Nanobody substitutions against a ribosomal subunit interface protein

The target is the ribosomal subunit interface protein from Sinobacterium.

Target sequence: MQKQLQLVFNHVESSDGLKELAATLLEKIESLNSDITSCHIVFAAEPNHQFSVTIEMQAMHNAFESTATDADAYSALRQAFKKLNRILQDHSGKLRASRYDSEQPVVEEPYDTDQEEAVA

Starting nanobody, numbered sequentially along the chain: QVQLQESGGGLVQPGGSLRLSCAASGRTSSSDAMSWFRQAPGKEREFVATAVGGSGRTFYADSVQGRFTVSRDNAKNTVYLQMNSLKPEDTAVYYCAILVLDPNFDFERYWGQGTQVTVSS

Computed backbone of the complex, before any changes:
Amino acid sequence: MQKQLQLVFNHVESSDGLKELAATLLEKIESLNSDITSCHIVFAAEPNHQFSVTIEMQAMHNAFESTATDADAYSALRQAFKKLNRILQDHSGKLRASRYDSEQPVVEEPYDTDQEEAVA
Amino acid sequence: QVQLQESGGGLVQPGGSLRLSCAASGRTSSSDAMSWFRQAPGKEREFVATAVGGSGRTFYADSVQGRFTVSRDNAKNTVYLQMNSLKPEDTAVYYCAILVLDPNFDFERYWGQGTQVTVSS
Repeated sequence: MQKQLQLVFNHVESSDGLKELAATLLEKIESLNSDITSCHIVFAAEPNHQFSVTIEMQAMHNAFESTATDADAYSALRQAFKKLNRILQDHSGKLRASRYDSEQPVVEEPYDTDQEEAVA
Repeated sequence: QVQLQESGGGLVQPGGSLRLSCAASGRTSSSDAMSWFRQAPGKEREFVATAVGGSGRTFYADSVQGRFTVSRDNAKNTVYLQMNSLKPEDTAVYYCAILVLDPNFDFERYWGQGTQVTVSS
């Protein structure tokens, strides 16, 4: 399998329900985005009865990350995935726009940076 | 709306086997997760196993790992639970469940009515 899902529960008791939801959300993201190769999720306890969920994903030859916090770990997980989907969709839009403006393909190590000189 | 129908429960002796089936109908997709839960008298409903749609990912509770096998026929929207090496502590009502996602990443779980599994000599 090229698509790996890893879950870490940091100071949070592991939950089969959270694992089930994470896998289902990943399936949804995979149906909406191409080139996803790995997904690493960390559930962490936070002060004041909060939970944080951080997702690190390899997709489209890049690394992406999202984080969400909520009193309900299921809600935090859903929010983190929803944010991540938006980030992936935005990147797909930038990639398409870059190809339109450029005659050269963007490959696994982009020549461009967030610095404004990147394209010439 | 999603409807779930379990079947295959019954009485079996310790060490025996049973196979449960659950068919889903209504607004489902192949990427939904179909799962088995169980509830023994006086206890809370607990997770048993899950089969996630298109990827084929499966997860098992520690208490059933190696003895139970979940599988899924996506064409029939049907999940199965093969239960081997049954023990008295596996006695419970077994519920089928499906976790359905909408386009906004909201989720809802639907439950079947349950099927009784009794492991007793």

No binding was measured, and every structure and outcome here is a computed prediction.

1. S35->H, S55->R, L101->A and N104->R together: the call is far worse predicted binding. Binder position 35 trades its hydrogen bond to target E20 for simple packing. R55 loses the hydrogen bonds to target E27 and brings a positive charge near target K3, while A101 no longer reaches target T24 or L25. Position 104 stays peripheral. Several of these changes could hurt, and the starting sequence remains our working design.

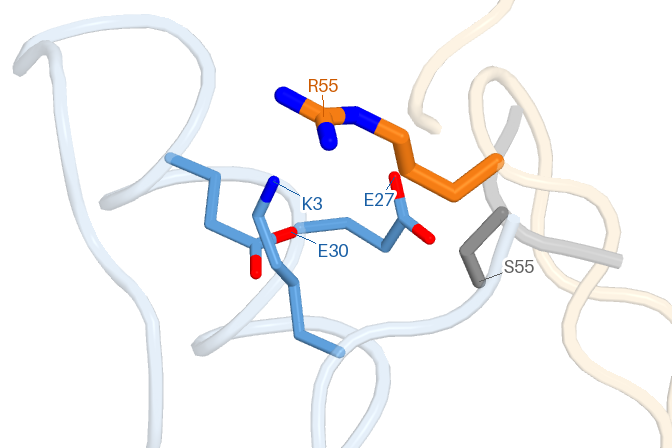
S55->R beside target K3, E27 and E30, with the old side chain gray, the new one orange and target residues blue. Throughout, dashed lines are the polar contacts of just the one model drawn; the text follows the consensus of the predictions, so the two can differ.

2. Relative to the working design, F107->D is predicted to bind worse. This CDR3 phenylalanine rests against target L21, whereas the aspartate forms a salt bridge with target K28. Binder L99 also loses target E20 and L21, and binder L101 loses target T24. The new charge pair apparently cannot repay the lost packing.

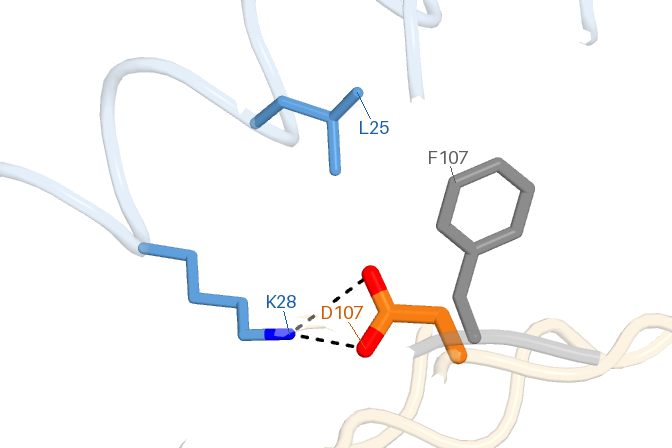
F107->D near target L25 and K28, with the old binder laid onto the new pose.

3. When R57->K is modeled, the complex is destabilized. The CDR2 arginine lies against target L26 and forms salt bridges with target E27 and E30. Lysine keeps the charge but only grazes E27, which suggests that arginine's reach and broad charged tip matter here. We keep R57.

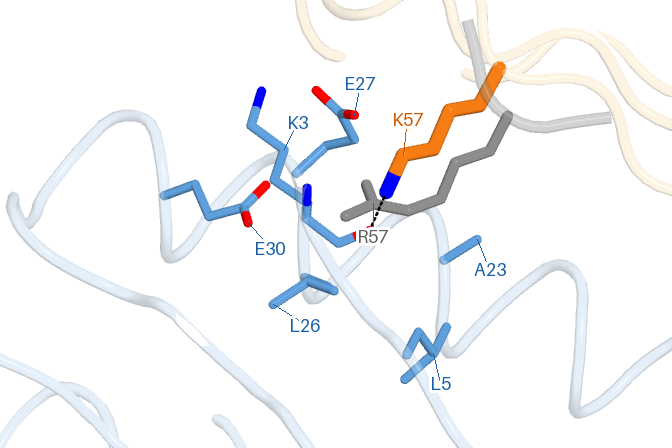
R57->K with nearby target residues, including L26, E27 and E30.

4. Compared with the working design, the S55->G variant is judged better in predicted binding. This CDR2 position gives up its side-chain hydrogen bond to target E27 but keeps the backbone one. Binder S31 gains contact with target K28, while binder F59 loses target A23. Glycine may let the loop settle more comfortably, though the contacts alone do not explain the gain. We carry G55 forward.

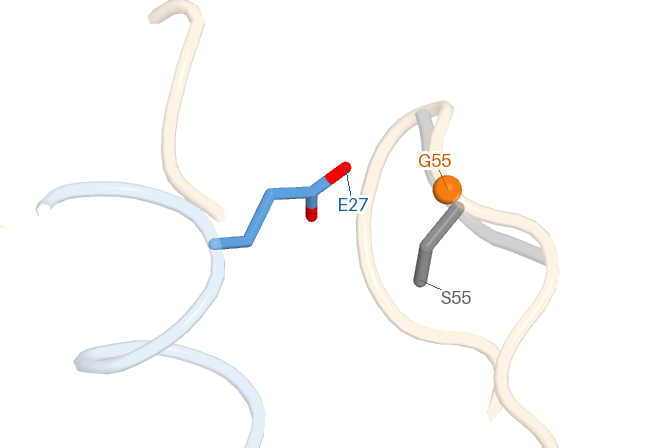
S55->G beside target E27.

5. For F107->D on this new background, the predicted effect on binding is unfavorable. The aspartate again pairs with target K28, giving up the ring's packing against target L21 and Y74. The nanobody shifts, and its S35 loses the hydrogen bond to target E20. Removing the ring seems to unsettle contacts well beyond CDR3, and the working design is unchanged.

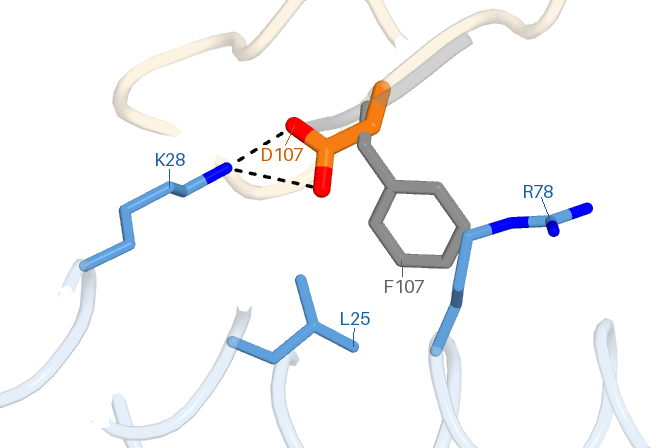
F107->D near target L25, K28 and R78, with the old binder superimposed on the new pose.

6. The verdict on V52->M is that predicted binding worsens. In CDR2, valine sits against target A23 and E27, and methionine adds target T24. But the pose moves: binder D32 gains a salt bridge to target K28, while binder S35 loses its bond to target E20 and binder R57 leaves target L26. The longer side chain may be too much for this space, and V52 stays.

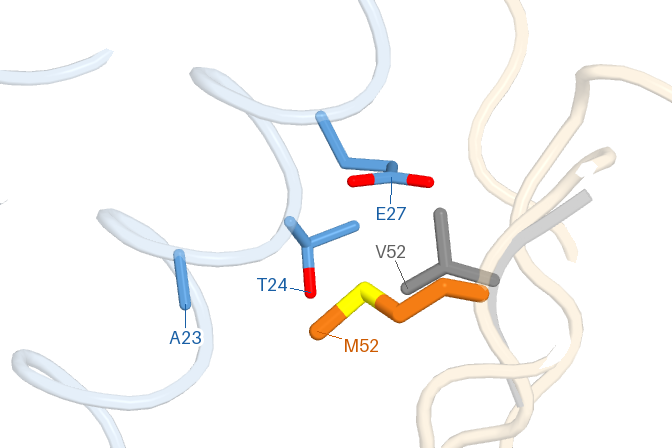
V52->M against target A23, T24 and E27, with the old binder laid onto the new pose.

7. L101->V: the call is better predicted binding. Valine keeps this CDR3 position's packing against target T24, L25 and K28, and a backbone hydrogen bond to K28 appears. Binder F105 also picks up target L32. A shorter, branched side chain plausibly lets the loop approach the helix while still covering it. V101 joins the working design.

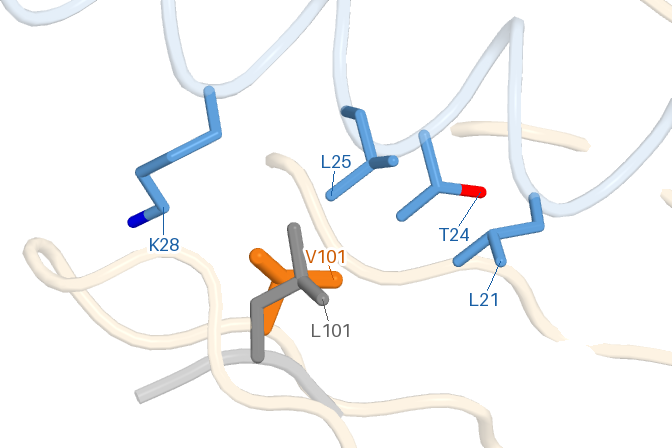
L101->V among target L21, T24, L25 and K28.

8. Relative to the working design, the combination of S31->T, G54->M, P103->L and F107->D is expected to bind better. Binder T31 reaches target K28 as well as E27, binder L103 settles against target L32, and binder position 54 stays marginal. This time D107 keeps contact with target L21 and forms a salt bridge with target R78, which binder D106 relinquishes. That different partner may explain why aspartate is acceptable here, but no single substitution can take the credit. All four go forward.

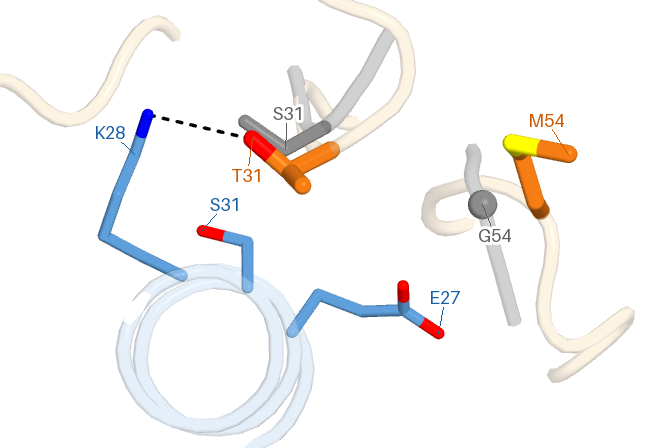
S31->T and G54->M near the target's E27, K28 and S31.

9. When S29->D is modeled, the stability of the complex is essentially unaffected. The CDR1 serine only brushes target K28, and aspartate makes a salt bridge to it. At the edge of an interface, such a pair may earn little more than it costs in displaced water. We keep S29.

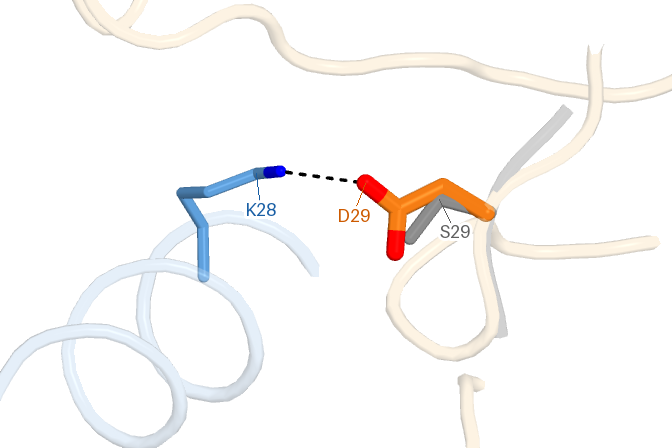
S29->D beside target K28.

10. The variant with S29->Y, V52->F, R57->T and F59->Y is judged far worse than the working design in predicted binding. Beforehand, binder V52 and F59 cover the target helix between K19 and E27, binder R57 touches target L5, and binder S29 is peripheral. Afterward the nanobody cannot be placed reliably, so we have no new contacts to interpret. Crowding at position 52 would fit the methionine result, but that is a guess. None is kept.

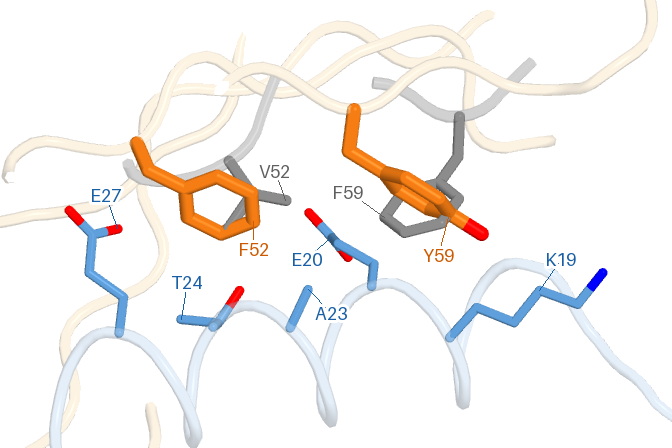
V52->F and F59->Y with target K19, E20, A23, T24 and E27.

11. For V101->A, the predicted effect on binding is strongly unfavorable. Alanine retains the backbone hydrogen bond to target K28 and contact with target T24, but loses packing against target L25 and K28. So the hydrogen bond alone appears insufficient. Of the three side chains tried, valine seems to fit the space best, and it stays.

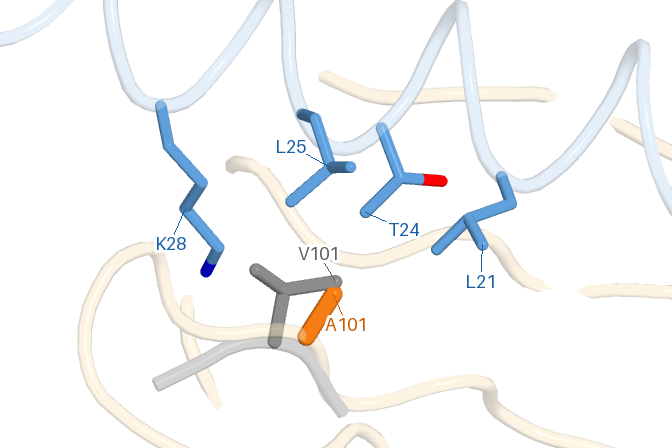
V101->A among target L21, T24, L25 and K28.

12. The verdict on D106->E is that predicted binding holds about steady. The longer side chain turns a glancing contact with target R78 into a salt bridge. Binder D107 already pairs with that arginine, so another acidic partner may add little. The working design keeps D106.

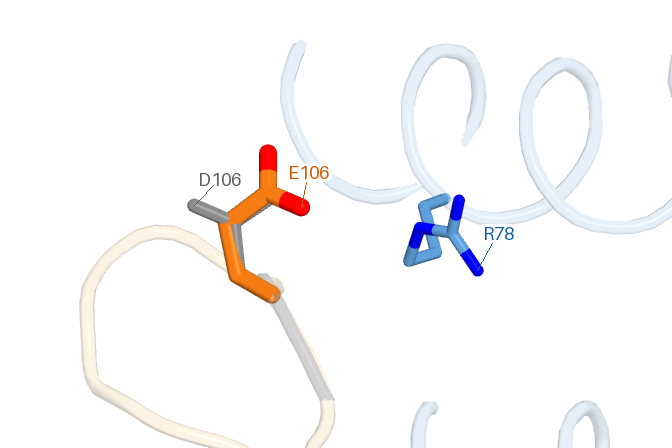
D106->E beside target R78.

13. F105->Y: the call is far worse predicted binding. This CDR3 phenylalanine nestles between helices, touching target L25, K28, I29, L32, F81, K82 and N85. Tyrosine holds no lasting contact, and the backbone hydrogen bonds from binder G55 and V101 disappear too. The likely reason is that this largely hydrophobic pocket cannot accommodate the added hydroxyl. We keep F105.

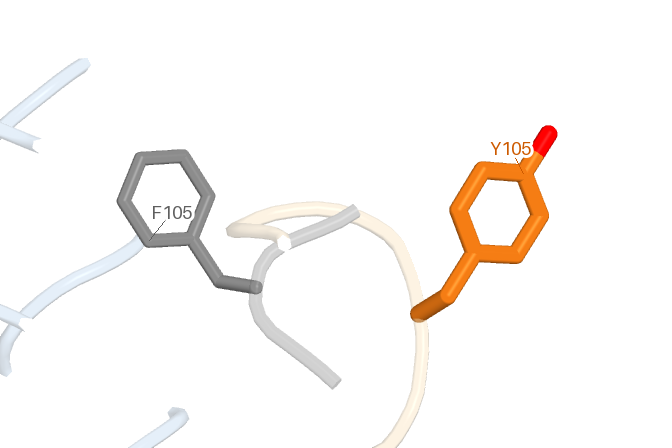
F105->Y, with the old binder laid onto the new pose and no target residue close enough to draw.

14. Relative to the working design, the combination of D32->H, F105->V, D106->Y and D107->L is predicted to bind far worse. V105 abandons the pocket and makes only a backbone hydrogen bond to target R78. L107 still touches target L21 but cannot form the salt bridge, while binder positions 32 and 106 remain marginal. The emptied pocket is a natural suspect, although this variant does not isolate it. The working design stands.

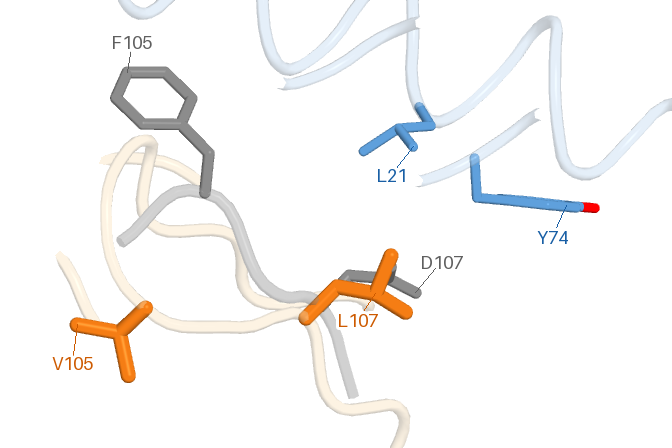
F105->V and D107->L near target L21 and Y74, with the old binder superimposed on the new pose.

15. When A33->G, M54->S, L103->P and D107->F are modeled together, the complex is destabilized. G33 loses packing against target E20, S54 makes no lasting contact, and P103 only skims target L32. F107 lies against target L21 and R78, and binder D106 recovers its salt bridge, but binder G55 loses its bond to target E27. The cost may be spread across several positions, and none of these substitutions is kept.

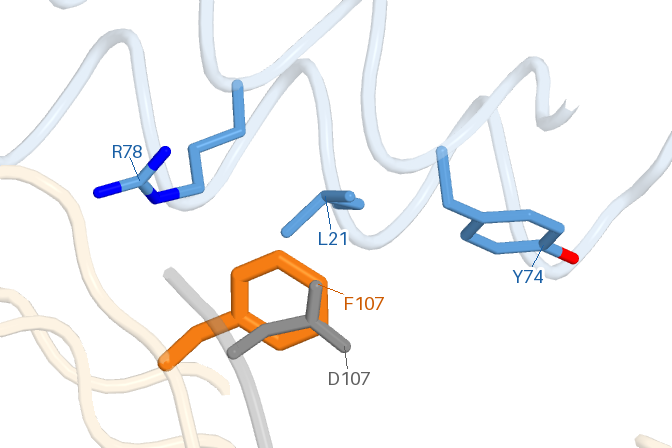
D107->F with target L21, Y74 and R78.

The best design overall is variant 8, which carries S31->T, G54->M, S55->G, L101->V, P103->L and F107->D. It is predicted to bind far better than the starting nanobody, with a confidently modeled interface.

Final sequence: QVQLQESGGGLVQPGGSLRLSCAASGRTSSTDAMSWFRQAPGKEREFVATAVGMGGRTFYADSVQGRFTVSRDNAKNTVYLQMNSLKPEDTAVYYCAILVVDLNFDDERYWGQGTQVTVSS

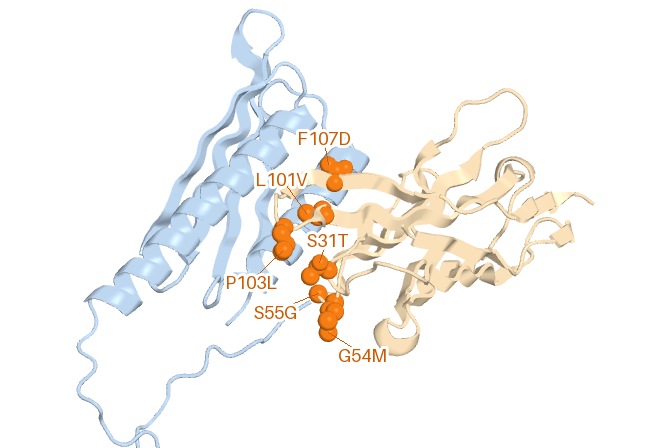
The whole final complex, with the target pale blue, the binder pale orange and side chains that differ from the start as orange spheres.

So what does this target want? The predictions favor closely fitted hydrophobic side chains in CDR3: phenylalanine at 105 for the pocket between the helices, and valine at 101 against target T24, L25 and K28. The best design also places L103 on target L32 and D107 by target L21 and R78, but these are supported only as part of a group. Introduced alone, aspartate at 107 pairs with target K28 and weakens predicted binding.

In CDR2, the predictions favor compact valine at 52, glycine at 55 with its backbone bonded to target E27, and arginine over lysine at 57. The best design also retains binder S35, T50 and R109 as polar partners for target E20, although none was tested alone.

The predictions argue against a hydroxyl on the ring at 105, shrinking 101 to alanine, and extra bulk at 52. Added salt bridges at binder positions 29 and 106 bring no clear gain, so preserving the packing comes first.